Designing a nanobody against a bacterial DUF4326 domain-containing protein

The starting design is a nanobody that sits across a stretch of loop and neighbouring helices on the target, a bacterial DUF4326 domain-containing protein. Every structure and binding effect here comes from a computer prediction, and none is measured.

Target: MPERVQLSRRRGYRKPEGAVVVARPSRWGNPFTVEEFGRHEAVRRYEQMIRWKLGDDPTLLDPLRGKDLACWCPFDGEPCHADVLLKLASEGETDD

Starting nanobody: EVQLVESGGGLVQAGGSLRLSCVASGIISSTNPMAWYRQPPGNERDWVATIVFDITQYADSVKGRFTVSRDNAKNTLYLQMNSLEPEDTATYYCWDWDNEIWGQGTLVTVSS

Predicted complex (target, then binder):
Amino acid sequence: MPERVQLSRRRGYRKPEGAVVVARPSRWGNPFTVEEFGRHEAVRRYEQMIRWKLGDDPTLLDPLRGKDLACWCPFDGEPCHADVLLKLASEGETDD
Amino acid sequence: EVQLVESGGGLVQAGGSLRLSCVASGIISSTNPMAWYRQPPGNERDWVATIVFDITQYADSVKGRFTVSRDNAKNTLYLQMNSLEPEDTATYYCWDWDNEIWGQGTLVTVSS
């Protein structure tokens, strides 16, 4: 199953092969900042935006299907926009 | 194909104001986030401001001094910069989120 992986600047770190970077600056980055909205609201707004874009372009998430998604977000039990992308990419694939 | 062209940069004294423009060759949707970044001399490109729908956000260093806006009828993104400080000196770039395209940049120099 595709998973979220964490980017790092540590010595010797290597991004897993085939993972797609979904951090800013990229089209997959979350434009809603944690500083302005907090972790939960920033991710909620991100999901709302992506669902809106999917209504306009159902193929939007096709490049991400089946791929691990790399971002800076820590694994701390708080939501991450990469998890939204993983969820929404799988929903389109399985039902349609 | 979408292209972005920034303009409006120049030399200004501290305390002054500038308005930057970024003209897109294609239609800008309100759902497409647009952003300003800046690259100070010898440094990495830093986020400045983002607009998506009607929601605007700013880096702490520019909050209260800079205003991002857009005119979708003109396919243009704006950055109004007031109360400029020497640390605002940078090349300013606009960023089109959905197309992953940068403009060429416009240089802003703030002298003390």

Numbering runs sequentially along each chain, without an antibody scheme. The binder's CDR3 lies along the target loop from Arg24 to Pro31, CDR2 covers target Pro31, Phe32, Thr33 and Phe37, and CDR1 reaches the helix bearing target Trp52 and Lys53. Salt bridges join binder Asp98 to target Lys53 and binder Lys63 to target Glu36. Each variant carries substitutions in the binder and is compared with the parent, the best design so far.

1. Suppose we swap in Pro33Glu and Gln57Glu. Would that be an upgrade for binding? Prediction: no, a large downgrade. In the parent, binder Pro33 rests on target Pro31, while binder Gln57 hydrogen-bonds to target Pro31 and Thr33 and lies against Phe32 and Phe37. The variant has no reliable placement. Added negative charge may suit this largely nonpolar patch poorly, especially near target Glu36.

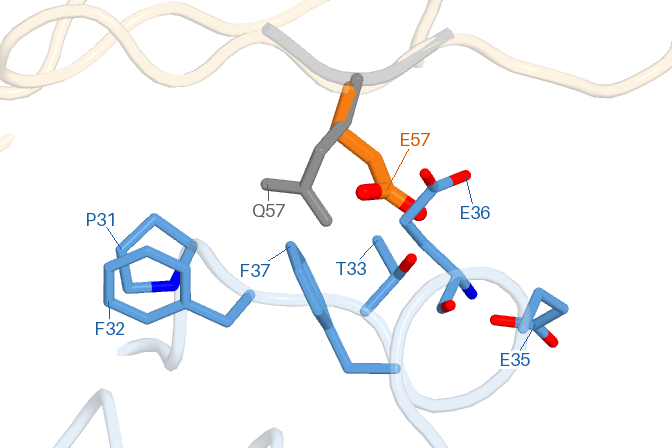
Gln57Glu, laid onto the parent's pose near target Pro31, Phe32, Thr33, Glu36 and Phe37, with the old side chain gray, the new one orange and target residues blue. Dashes in these pictures mark polar contacts in a single prediction; the text follows the consensus of the predictions, so the two can differ.

2. Does Asn32Asp help or harm binding? Prediction: neither, really. Binder residue 32 only grazes target Lys53, whether it is an amide or an acid. A negative charge near a lysine looks attractive, but the contact is probably too marginal to matter. The parent stays.

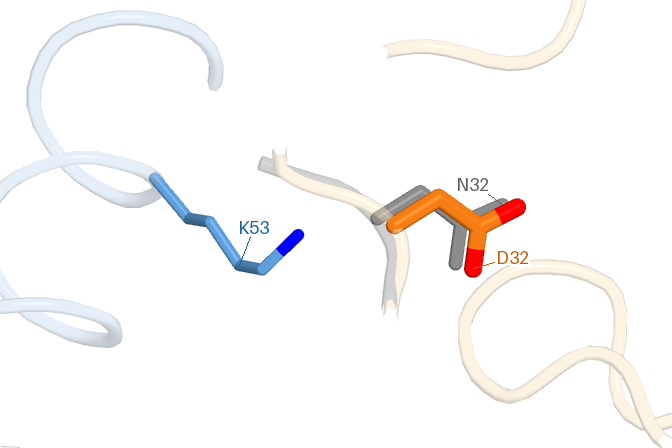
Asn32Asp beside target Lys53.

3. Claim: a variant with Asn32Asp, Gln57Leu and Glu100Gln binds about as well as the parent. True or false? Prediction: false; it binds far worse. No dependable pose emerges. Leucine cannot make the side-chain hydrogen bonds of binder Gln57, and glutamine removes the charge from binder Glu100, which lies against target Ser26 and Arg27. Asn32Asp is neutral alone, so suspicion falls on these two.

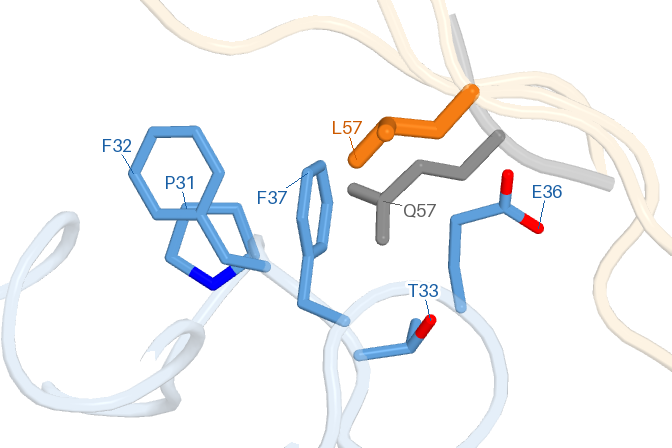
Gln57Leu among target Pro31, Phe32, Thr33, Glu36 and Phe37.

4. After Gln57Ile and Trp97Tyr, does the binder attach better than before? Prediction: yes, it attaches better. Binder Ile57 gives up glutamine's hydrogen bonds and nestles against target Phe32, Glu36 and Phe37. Binder Tyr97 keeps tryptophan's contact with target Gly29 and Pro31, but loses Arg24, Arg27 and the backbone hydrogen bonds to Ser26 and Gly29. A branched hydrocarbon plausibly suits the phenylalanines, though we cannot divide the credit. This variant becomes the parent.

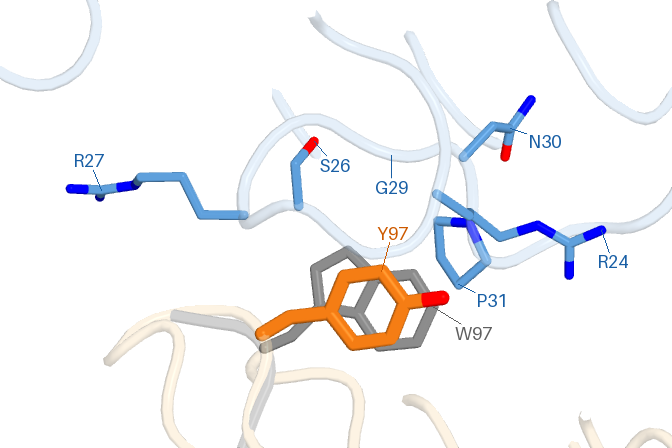
Trp97Tyr beside target Arg24, Ser26, Arg27, Gly29 and Pro31.

5. Is it true that Thr31Trp, Tyr97Glu and Glu100Gln would leave binding unaffected? Prediction: no, binding would drop sharply. In the parent, binder Thr31 meets target Trp52 and Lys53, while binder Tyr97 and Glu100 hold the target loop. The variant cannot be placed with confidence. Tryptophan may crowd the helix, or moving the negative charge may upset the fit to the loop.

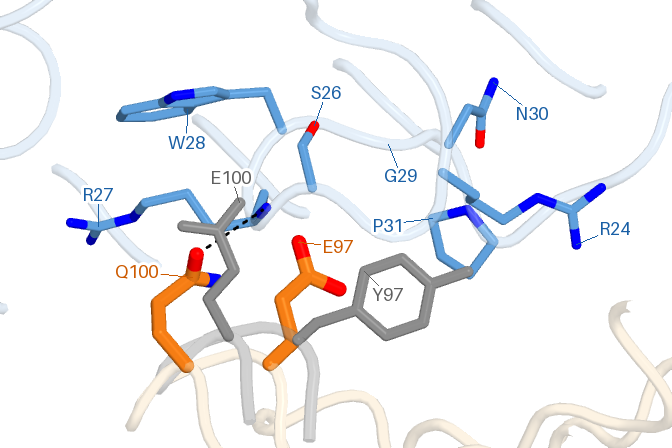
Tyr97Glu and Glu100Gln along the target loop from Arg24 to Pro31.

6. Do Thr31Asp, Asn32Asp and Thr50Ile improve complementarity at the interface? Prediction: yes, binding improves. Binder Asp31 keeps threonine's packing against target Trp52 and its backbone hydrogen bond to Lys53, and adds a hydrogen bond to Trp52. Binder Ile50 settles onto target Pro31, which threonine only brushed, while binder Asp32 remains peripheral. Elsewhere, binder Tyr37, Val52 and Tyr97 gain contact with target Pro25, Pro31 and Arg24, respectively. The new hydrogen bond and fuller nonpolar packing may both contribute. All three substitutions carry forward.

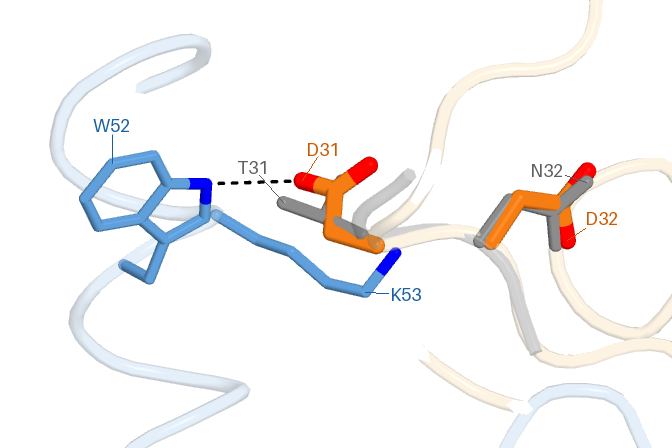
Thr31Asp and Asn32Asp beside target Trp52 and Lys53.

7. Suppose we make Glu100Asp. Is that an upgrade? Prediction: no, a steep downgrade. Binder Glu100 lies against target Arg27 and hydrogen-bonds to its backbone, whereas aspartate hardly reaches that residue. The charge is the same, but the side chain is one methylene shorter, so reach appears to matter here.

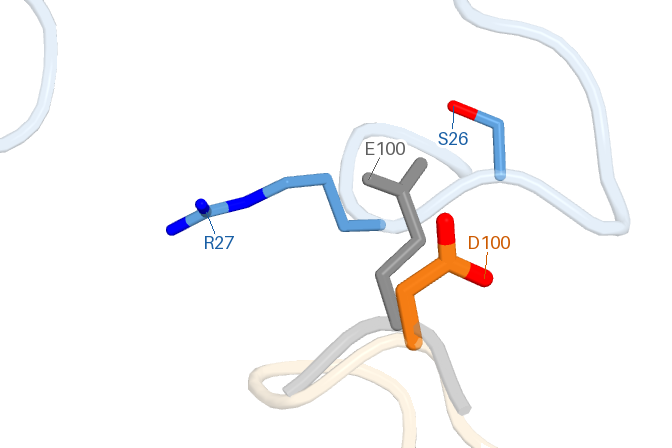
Glu100Asp beside target Ser26 and Arg27.

8. Do Asp32Pro and Asp98Asn help or harm binding? Prediction: they harm it greatly. The model finds no convincing pose. Asparagine lacks the charge for the salt bridge between binder Asp98 and target Lys53. Binder Asp32 has little contact to lose, but proline could distort CDR1, so either change might be responsible.

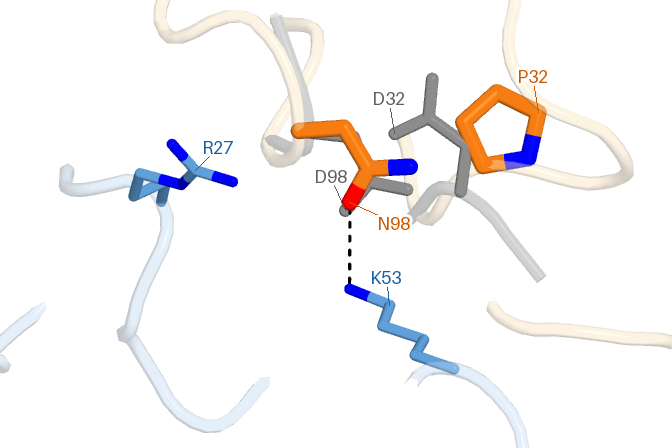
Asp98Asn and Asp32Pro with target Arg27 and Lys53.

9. Claim: the variant with Ile50Trp, Phe53Ile and Ile57Phe matches the parent in binding. True or false? Prediction: false; it binds much worse. In the parent, binder Ile50 covers target Pro31, binder Phe53 leans on target Trp52, and binder Ile57 fits against target Phe32, Thr33, Glu36 and Phe37. The variant's placement is uncertain. All these side chains remain hydrophobic, which suggests that CDR2 also needs particular sizes and shapes.

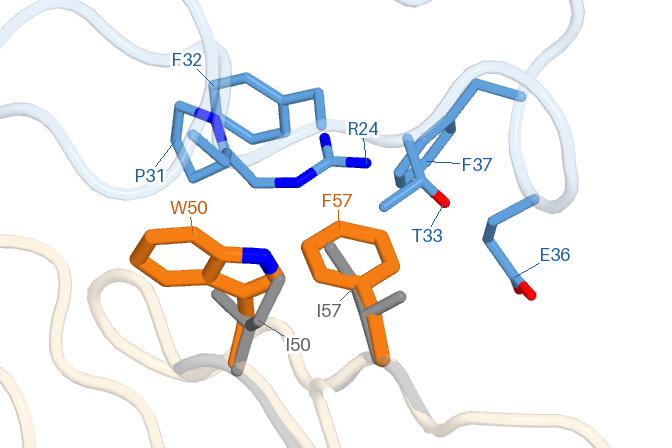
Ile57Phe and Ile50Trp, laid onto the parent's pose near target Arg24, Pro31, Phe32 and Phe37.

10. With Tyr97Gln, does the binder attach better than before? Prediction: yes, it does. Binder Tyr97 lies against target Arg24, Arg27, Gly29 and Pro31. Glutamine lets go of Arg24 and Pro31, but stays against Arg27 and Gly29 and hydrogen-bonds to their backbone. The gain belongs to this substitution alone, and suggests that a slim, neutral amide suits the loop's exposed backbone better than tyrosine's ring. This is the new parent.

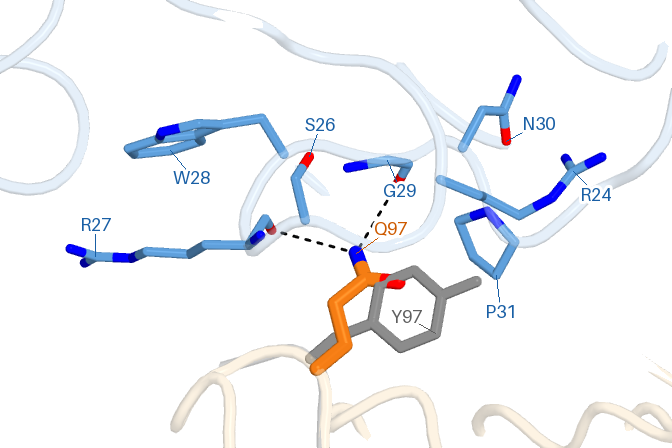
Tyr97Gln beside target Arg24, Arg27, Gly29 and Pro31.

11. Is it true that Glu100Asp would leave this parent's binding unaffected? Prediction: no, binding would drop. Binder Glu100 here touches target Ser26 and Arg27 and hydrogen-bonds to the Arg27 backbone. Aspartate again only skims Arg27. The loss is milder than before, but seeing it in two parents strengthens the case for length.

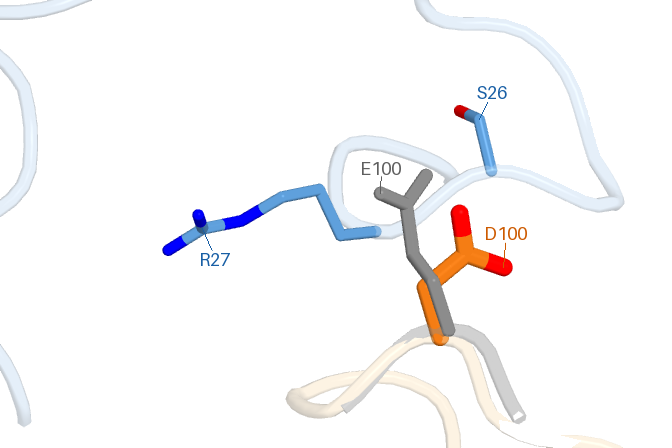
Glu100Asp with target Ser26 and Arg27.

12. Do Asp31Leu, Gln97Tyr and Asp98Thr make the interface more complementary? Prediction: no, binding worsens greatly. Binder Leu31 has no stable contact where aspartate held target Trp52 and Lys53. Binder Tyr97 rests on target Gly29 and Pro31 without glutamine's hydrogen bonds, and binder Thr98 cannot form the salt bridge to target Lys53. Binder Asp32 gains a backbone hydrogen bond to target Lys53 and binder Pro33 meets target Met49, but these apparently cannot offset the lost polar contacts.

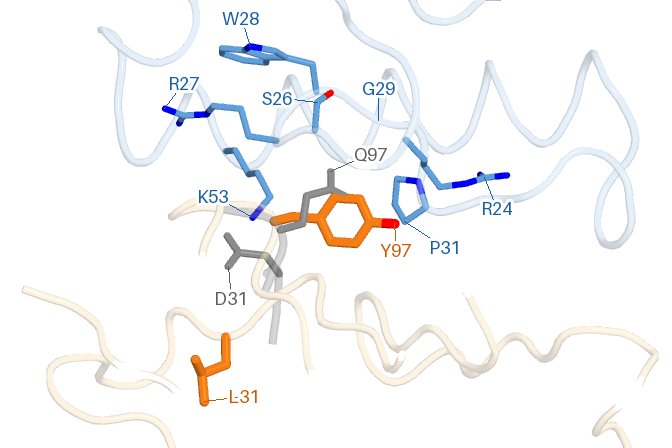
Gln97Tyr and Asp31Leu with target Arg27, Gly29, Pro31 and Lys53.

13. Suppose we try Trp95Gln. Would binding get an upgrade? Prediction: no, a severe downgrade. Binder Trp95 lays its broad ring against target Pro25 and Ser26, and with glutamine there is no trustworthy pose. Proline packs well against aromatic faces, and a narrow polar side chain probably cannot replace that surface.

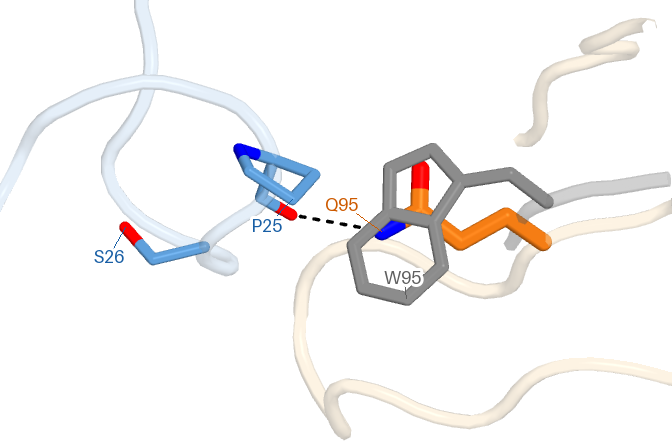
Trp95Gln beside target Pro25 and Ser26.

14. Do Asp32Leu, Ile57Leu and Asp98Ile help or harm binding? Prediction: they harm it badly. Binder Leu32 now reaches target Trp52 and binder Pro33 reaches target Met49, but binder Asp31 loses its hydrogen bonds to target Trp52 and Lys53. Binder Leu57 keeps target Glu36 and Phe37 while losing Phe32 and Thr33. Binder Ile98 trades the salt bridge for a backbone hydrogen bond to target Arg27. The added hydrophobic contact seems a poor exchange.

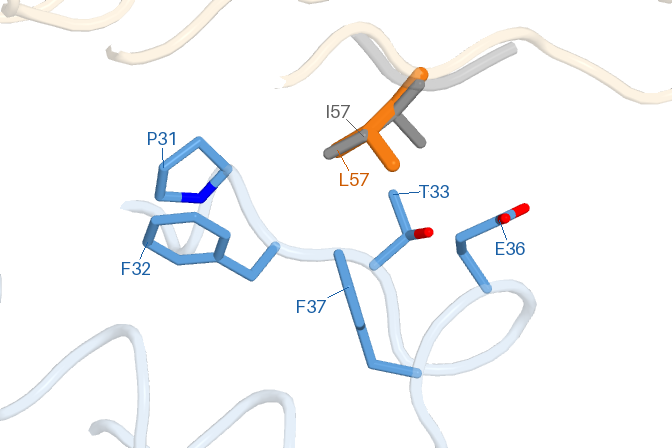
Ile57Leu among target Phe32, Thr33, Glu36 and Phe37.

15. Claim: Phe53Val, Gln97Glu and Asp98Asn leave binding about equal to the parent's. True or false? Prediction: false; the variant binds far worse. Its position on the target is unresolved. Valine removes the binder ring that meets target Trp52, glutamate cannot donate hydrogen bonds to the target loop as glutamine can, and asparagine forfeits the charge pairing with target Lys53. Any of these could contribute.

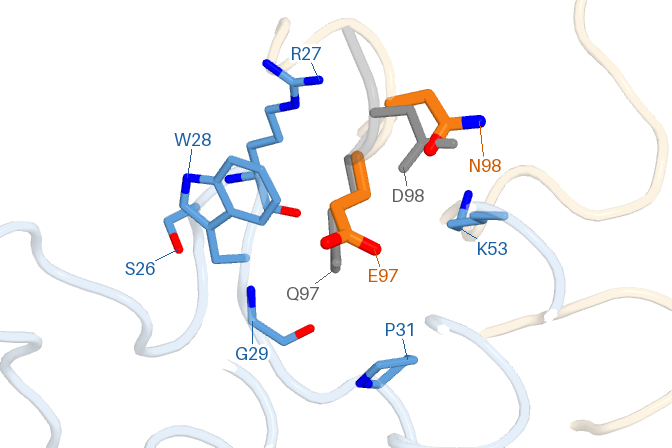
Gln97Glu and Asp98Asn, laid onto the parent's pose near target Arg27, Gly29 and Lys53.

16. After Asp31Ala, Asp32Asn and Asp98Pro, does the binder attach any better? Prediction: no, it attaches less well. Binder Ala31 keeps its packing on target Trp52 and the backbone hydrogen bond to Lys53, but loses the hydrogen bond to Trp52. Binder Asn32 stays marginal, binder Pro98 loses the salt bridge, and binder Ile57 slips off target Phe32. Stripping acids from around target Lys53 is a plausible cause.

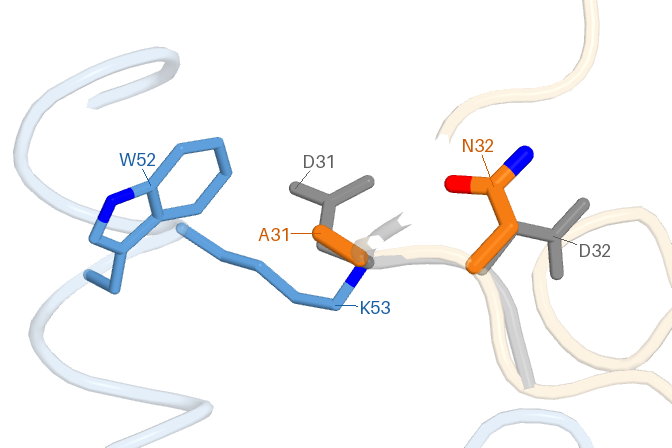
Asp31Ala and Asp32Asn beside target Trp52 and Lys53.

17. Is it true that Trp95His would leave binding unaffected? Prediction: no, binding would fall a long way. The binder loses tryptophan's packing on target Pro25 and Ser26 and has no credible placement. Histidine is aromatic but smaller and more polar. Taken with the glutamine result, this suggests a need for a large, mostly nonpolar ring.

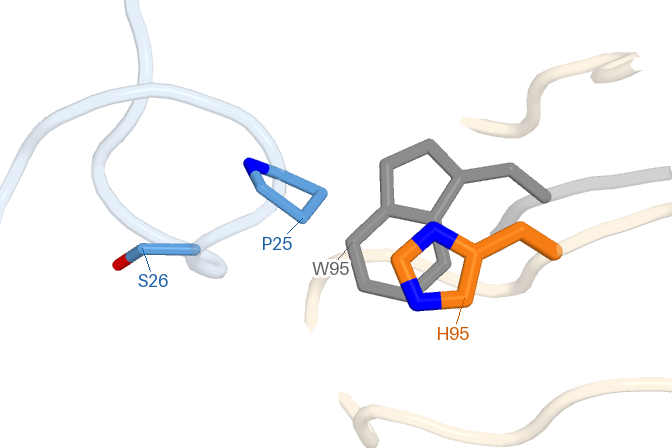
Trp95His beside target Pro25 and Ser26.

The best design overall is variant 10, which differs from the start by Thr31Asp, Asn32Asp, Thr50Ile, Gln57Ile and Trp97Gln. It is predicted to bind far better than the starting design, with a confidently modelled interface.

Final nanobody: EVQLVESGGGLVQAGGSLRLSCVASGIISSDDPMAWYRQPPGNERDWVAIIVFDITIYADSVKGRFTVSRDNAKNTLYLQMNSLEPEDTATYYCWDQDNEIWGQGTLVTVSS

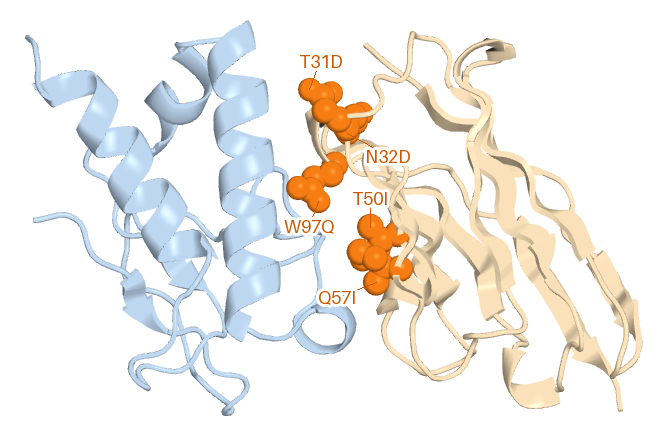
The whole final complex, with the target pale blue, the binder pale orange and the side chains that differ from the start as orange spheres.

What does this target want from a binder? Along its loop, the predictions favor tryptophan at binder position 95 over target Pro25 and Ser26, glutamine at 97 to hydrogen-bond to the backbone of target Arg27 and Gly29, and glutamate at 100, long enough to reach target Arg27. These preferences each rest on single substitutions.

Elsewhere the evidence comes from combined changes and is less certain. The predictions favor isoleucines at binder positions 50 and 57 against the nonpolar patch of target Pro31, Phe32 and Phe37. At the helix, they favor binder Asp31 and Phe53 against target Trp52, and binder Asp98 paired with target Lys53. Binder position 32 accepts asparagine or aspartate. The predictions argue against shrinking binder Trp95 or Glu100, and variants that remove the charge at 98, put glutamate at 97, or bring acids or bulkier rings to the nonpolar patch all fare worse.